The target is a glutaredoxin domain-containing protein from Oribacterium sp. oral taxon 078.

Target sequence: MITVYGMPSCPDCETVEKEIRGNENFRFVDIGSHVGKMKEFLRLRDKNPAFDEAKKNGYIGIPCFLREDGSVTLSAEDVGL

Starting minibinder: NNPDNEILEDGTTRAENRLYMRIFRQLLALGREEGIRAAVREVHRRTGISKARFREIVAVMAPVLAGMLGVTEEEIARAVDELQ

Backbone model:
């Protein structure tokens, strides 16, 4: 199961949320809905080099895709979307 | 799935979450309209919590706030430091 972090106000996140609706291989986490979910995302962002370019450019780094093995990609194509 | 009742492993209570999310939403709305300095001042005034507590809450959310508002985390921290 792939965990997707995002927010509804992000167009790319909204697109991904709609594409994965009803797909049991994915779980969408709205980081703007609960501080615990936001903290979960930020812990991932703080420790994972996949976010290095986003951080340099002042971007949040959403949507992002966390695989079961702990690897992260910011590319929807990399997870078959 | 009930995201409103979900407390992730961080132990945040429903009341604490409501405070965090109220501050988050108000900073975004006012930050877009008035800029980050005015937004920080007004939202802090509205909550009535200590500067120290407000700084802690804002620091948690600063990377997301910065990205959403097109400002830096340093600008947000400076705005908080300027509070009375």
């Amino acid at each position: 199961m792939i965990t997707v972090y995002g927010m509804p106000s992000c167009p790319d996140c909204e697109t991904v949320e709609k594409e994965i609706r009803g797909n049991e291989n994915f779980r969408f986490v709205d980081i703007g809905s609960h501080v615990g979910k936001m903290k979960e995302f930020l812990r991932l962002r703080d420790k994972n080099p996949a976010f290095d370019e986003a951080k340099k450019n002042g971007y949040i780094g959403i949507p992002c895709f966390l695989r079961e093995d702990g690897s992260v990609t910011l590319s929807a194509e990399d997870v078959g979307l | 799935n009930n995201p409103d009742n979900e407390i992730l492993e961080d132990g945040t209570t429903r009341a604490e979450n409501r405070l965090y999310m109220r501050i988050f939403r108000q900073l975004l709305a006012l930050g877009r309209e008035e800029g980050i300095r005015a937004a920080v001042r007004e939202v802090h005034r509205r909550t009535g919590i200590s500067k120290a507590r407000f700084r802690e809450i804002v620091a948690v959310m600063a990377p997301v706030l910065a990205g959403m508002l097109g400002v830096t985390e340093e600008e947000i921290a400076r705005a908080v430091d300027e509070l009375q």

All structures and changes in binding described here come from computation, not measurement.

Problem: Relative to the reference (the best design so far, initially the starting minibinder), is the D10E+Y20R+F24L mutant predicted to bind more tightly or more loosely?

Solution: Much more loosely. In the reference, the binder's loop residue D10 rests on target G36, while Y20 and F24 in helix 1 pack against target V35 and M38. The mutant has no reliable modelled pose, so its contacts are unknown and no single mutation can be blamed.

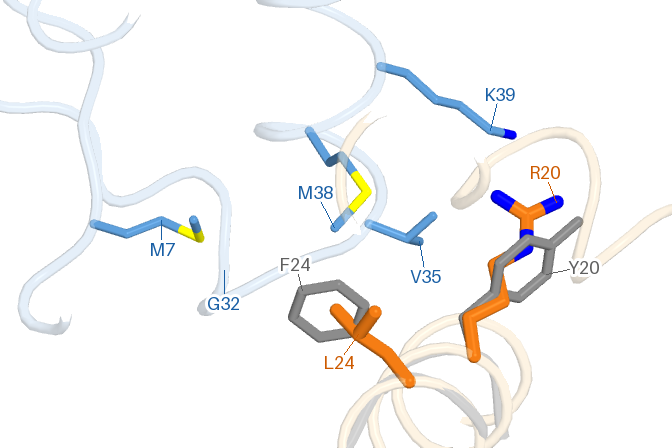
F24L and Y20R, laid onto the reference pose near target V35 and M38, with old side chains gray, new ones orange and target residues blue. These views use one predicted model apiece and draw its polar contacts as dashes; the text goes by what most predictions agree on, which may be fewer bonds.

Problem: Judge the F24I mutant: does predicted binding drop?

Solution: Yes, steeply, and the binder can no longer be placed with confidence. Isoleucine is hydrophobic too, so the contact with target M38 probably depends on phenylalanine's reach or flat ring.

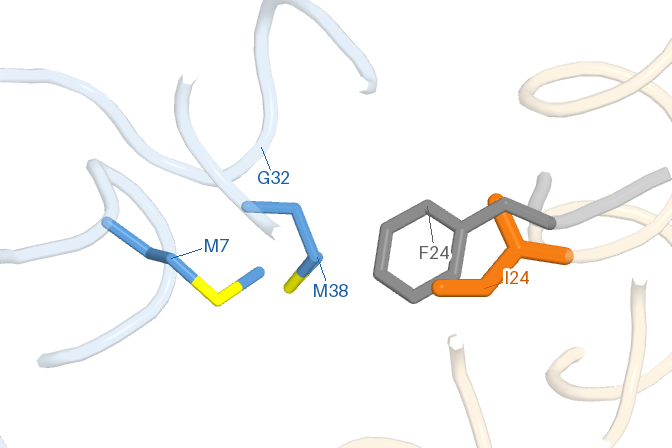
F24I beside target M7, G32 and M38.

Problem: What's the likely effect of A52E?

Solution: Likely no real change in binding. Neither alanine nor glutamate makes a lasting target contact from this position in helix 3. The mutation is not kept.

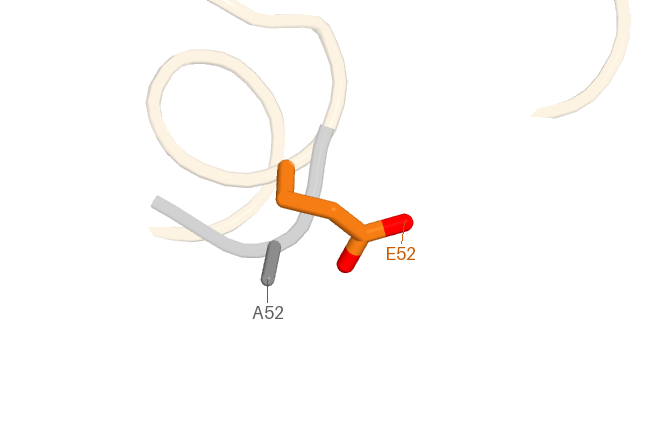
A52E, with no target residue close enough to draw.

Problem: Is P3M+D10N+V64A predicted to be a tighter or a looser binder?

Solution: Far looser. Binder position 3 stays clear of the target, and N10 rests on target G36 as D10 does. In helix 3, V64 packs against target M7, M38 and L42, whereas alanine only grazes L42 and I60. That lost packing is the likeliest cause, though this mutant does not isolate it.

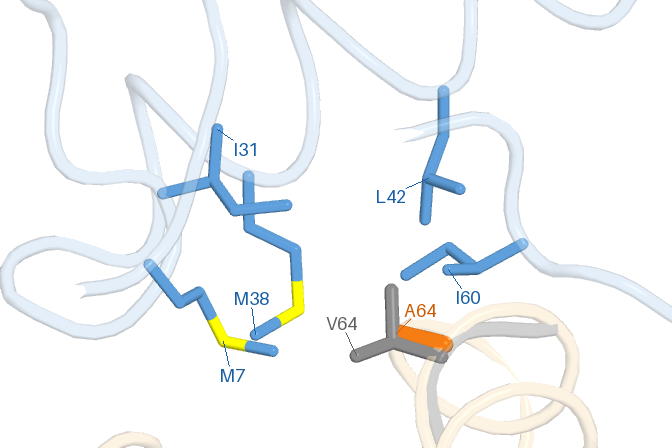
V64A among target M7, M38, L42 and I60.

Problem: Judge Y20E+M21F+G67A: is binding expected to fall?

Solution: Yes, sharply. In the reference, binder Y20 lies against target V35, M21 spans target S33, H34 and V35, and G67 skims target G58 and I60. No dependable pose emerges for the mutant, leaving each mutation's share unclear.

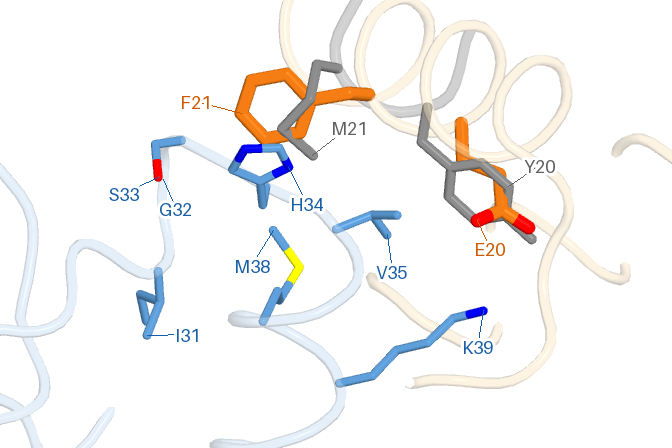
M21F and Y20E near target S33, H34 and V35.

Problem: What is G67A likely to do alone?

Solution: Likely a large loss in binding. The added methyl group in helix 3 packs against target I60, but binder M61 loses target M38 and binder V64 loses target M7. Glycine may let the helix approach more closely than even alanine allows.

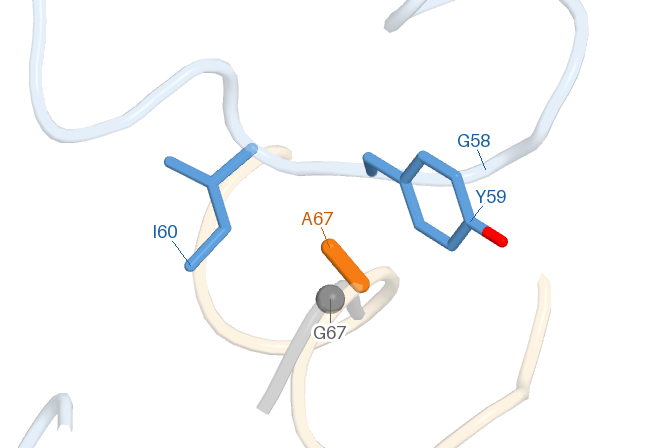
G67A beside target G58, Y59 and I60.

Problem: Does Y20L tighten or loosen predicted binding?

Solution: It loosens it. Leucine still packs against target V35, so the contacts do not explain the loss. Tyrosine's broad ring may cover that valine better.

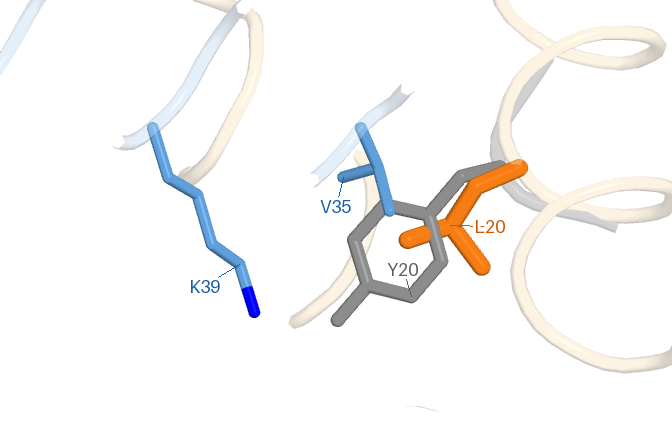
Y20L near target V35 and K39.

Problem: Judge V64A alone: does modelled binding drop?

Solution: Yes, a long way. Alanine keeps target M38 but loses M7 and L42, and binder M61 also parts from M38. Valine's two methyl groups appear to fill the space between these hydrophobic side chains, which fits the earlier mutant containing V64A.

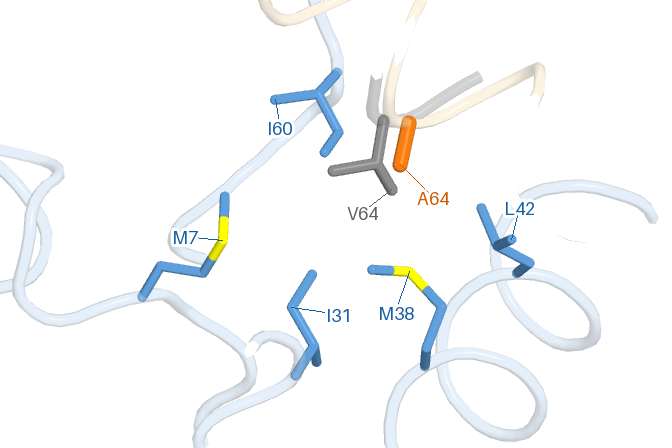
V64A with target M7, I31, M38, L42 and I60.

Problem: What's the likely effect of N17S+M21V+M68R?

Solution: Likely a heavy loss in binding. In helix 1, S17 keeps asparagine's hydrogen bond to the target V35 backbone but stops packing against that residue. Binder V21 holds target S33 and loses H34 and V35. In helix 3, R68 retains methionine's contacts with target M7 and I60 and adds hydrogen bonds to S9.

Elsewhere, binder F24 gains target G32, and binder V64 trades target L42 for I31. The new contacts seemingly cannot offset the lost packing, although the mutations cannot be judged separately.

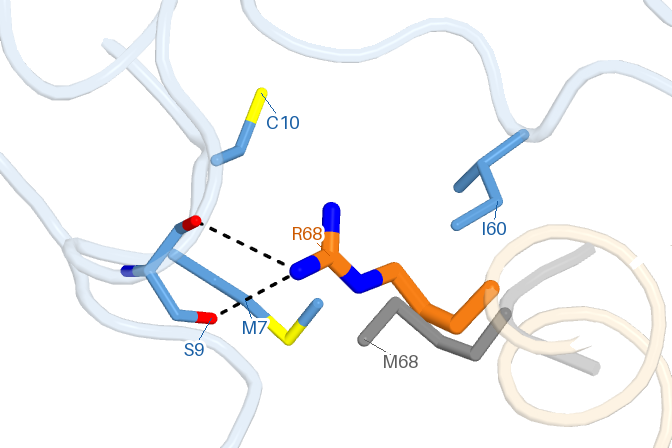
M68R near target M7, S9 and I60.

Problem: Is A29R predicted to bind more tightly or more loosely?

Solution: Neither; computed affinity roughly matches the reference. This helix 1 position has no steady target contact with either side chain, which probably explains why the charge matters little. The reference stays.

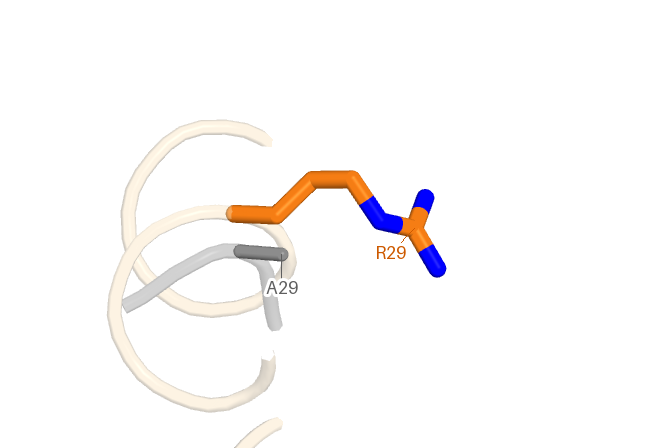
A29R, with no target residue near enough to show.

Problem: Judge D10S: does predicted binding drop?

Solution: No, it climbs. Serine rests on target G36 just as aspartate does, so the contacts offer no clear explanation. A small, neutral side chain may sit more comfortably against glycine than a carboxylate, which is costly to strip of water. This mutant becomes the reference.

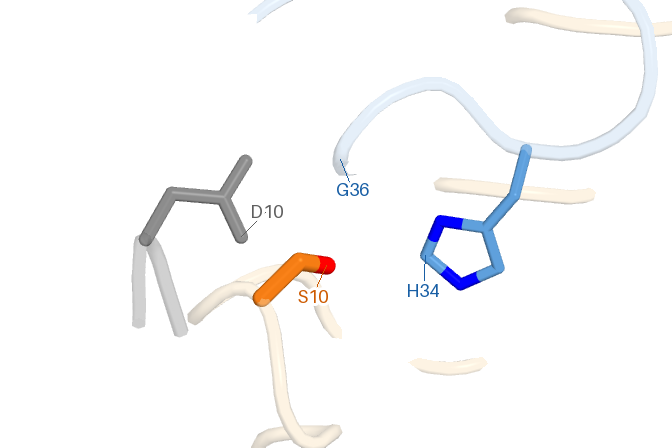
D10S near target H34 and G36, with the old binder laid onto the new pose.

Problem: What's the likely effect of L8K+R14E+R53E?

Solution: Likely a gain in binding. In the binder's loop, L8 packs against target H34, while lysine only brushes it. In helix 1, E14 gains a light touch on H34 that arginine lacks. Position 53 in helix 3 stays out of contact, and binder V64 now packs against target I60.

Altered charge or a small shift in seating may help, but no one mutation can take the credit. All three join D10S in the new reference.

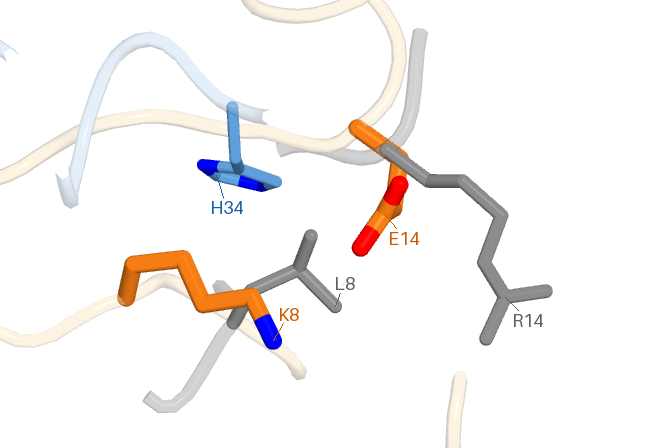
L8K and R14E around target H34.

Problem: Is E14V+Y20H+M68F expected to be a tighter or a looser binder?

Solution: Much looser. Binder V14 loses the light touch on target H34, but H20 still meets target V35, and F68 still meets target M7 and I60. So small a change in contacts does not explain the result. Histidine's polarity or phenylalanine's rigidity might fit these hydrophobic surfaces poorly.

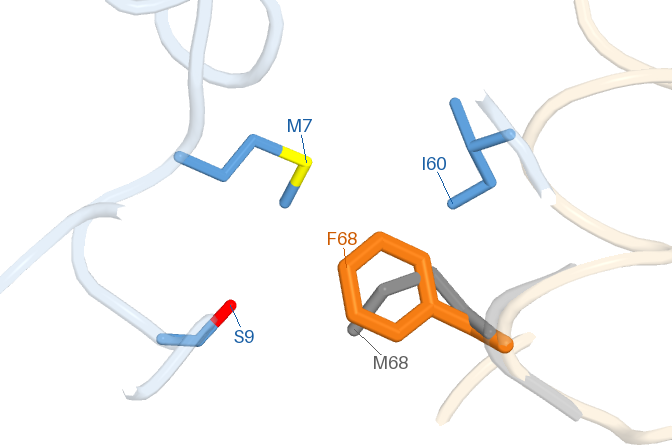
M68F near target M7, S9 and I60.

Problem: Judge S10D+M21E+F24L: does computed binding fall?

Solution: Yes, severely. Binder S10 now lightly touches target G36, K39 and R43, and aspartate loses these contacts. Binder E21 merely grazes target G32 and S33 instead of covering S33 through V35. Binder L24 meets target G32 in place of phenylalanine's M7 and M38.

Binder N17, M61 and V64 also lose their packing on target V35, M38 and L42, respectively. Although binder Y20 gains target M38 and binder V60 gains target V35, the pattern suggests that the binder slips out of position.

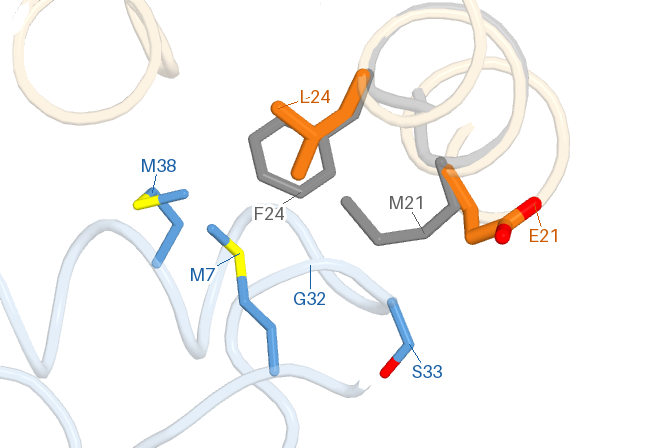
M21E and F24L near target M7, G32, S33 and M38, with the old binder laid onto the new pose.

Problem: What's the likely effect of F24H?

Solution: Likely a large loss in binding. Histidine keeps target M38 but loses M7, and binder V64 comes away from target L42 and I60. Taken with F24I, this suggests that the two methionines prefer a ring that is both large and nonpolar.

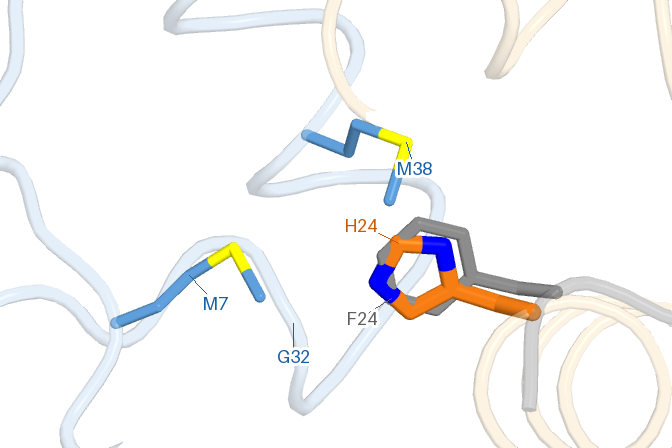
F24H beside target M7, G32 and M38.

Problem: Does M21S make predicted binding tighter or looser?

Solution: Far looser. Methionine lies along target S33, H34 and V35, while serine hardly reaches G32 and S33. As in the mutant containing M21E, binder N17, M61 and V64 lose packing on target V35, M38 and L42. Binder Y20 and V60 both pick up M38. A long, flexible, nonpolar side chain at position 21 seems to keep both helices seated.

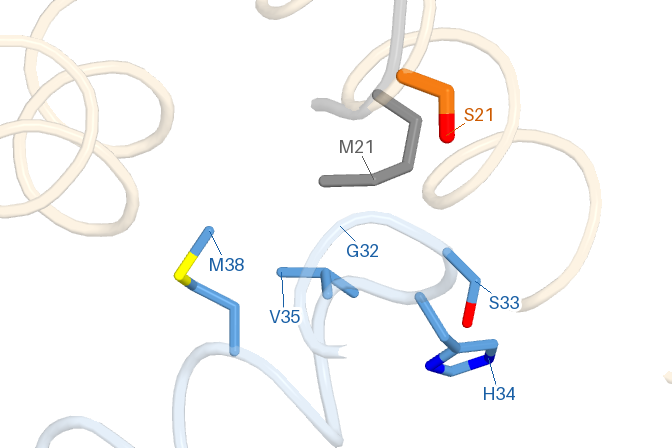
M21S alongside target G32, S33, H34 and V35.

Problem: Judge K8S+S10D+T12Y: is binding expected to drop?

Solution: Yes, it drops. In the binder's loop, S8 loses the faint contact with target H34, while D10 forms a salt bridge with target R43. Binder Y12 keeps threonine's packing on target V35 and hydrogen bond to K39, and adds packing against K39. Binder V64 loses target I60. The loss is consistent with the earlier preference for serine at position 10, but the other mutations may contribute. The reference stays.

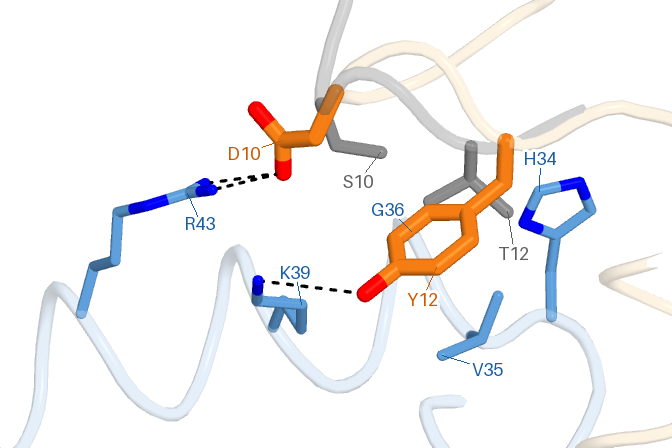
T12Y and S10D near target V35, G36, K39 and R43.

The best design overall carries L8K+D10S+R14E+R53E. It has a confidently modelled interface and is predicted to bind far better than the starting minibinder.

Final sequence: NNPDNEIKESGTTEAENRLYMRIFRQLLALGREEGIRAAVREVHRRTGISKAEFREIVAVMAPVLAGMLGVTEEEIARAVDELQ

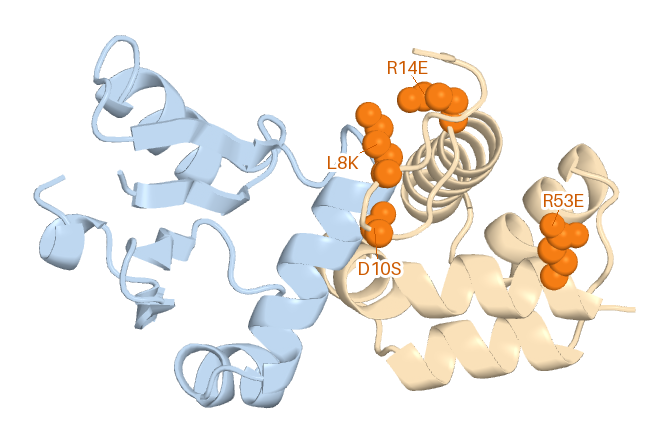
The final complex, with the target pale blue, the binder pale orange and side chains that differ from the start as orange spheres.

Against this target, the predictions favor close hydrophobic packing over M7, V35, M38, L42 and I60. From binder helix 1, they favor tyrosine at 20, flexible methionine at 21 and phenylalanine at 24. From helix 3, they favor valine at 64 and the absence of a side chain at 67. Binder V60, M61, P63 and M68 complete the packing, while T12 and N17 hydrogen-bond to target K39 and the V35 backbone, though none of these six is tested alone.

At the binder's edge, the predictions prefer serine to aspartate at 10, and favor K8, E14 and E53 as a group. They argue against shrinking the central side chains, making them polar, or enlarging G67. An added hydrogen bond or salt bridge does not ensure better predicted binding, and charges at binder positions 29 and 52 make little difference.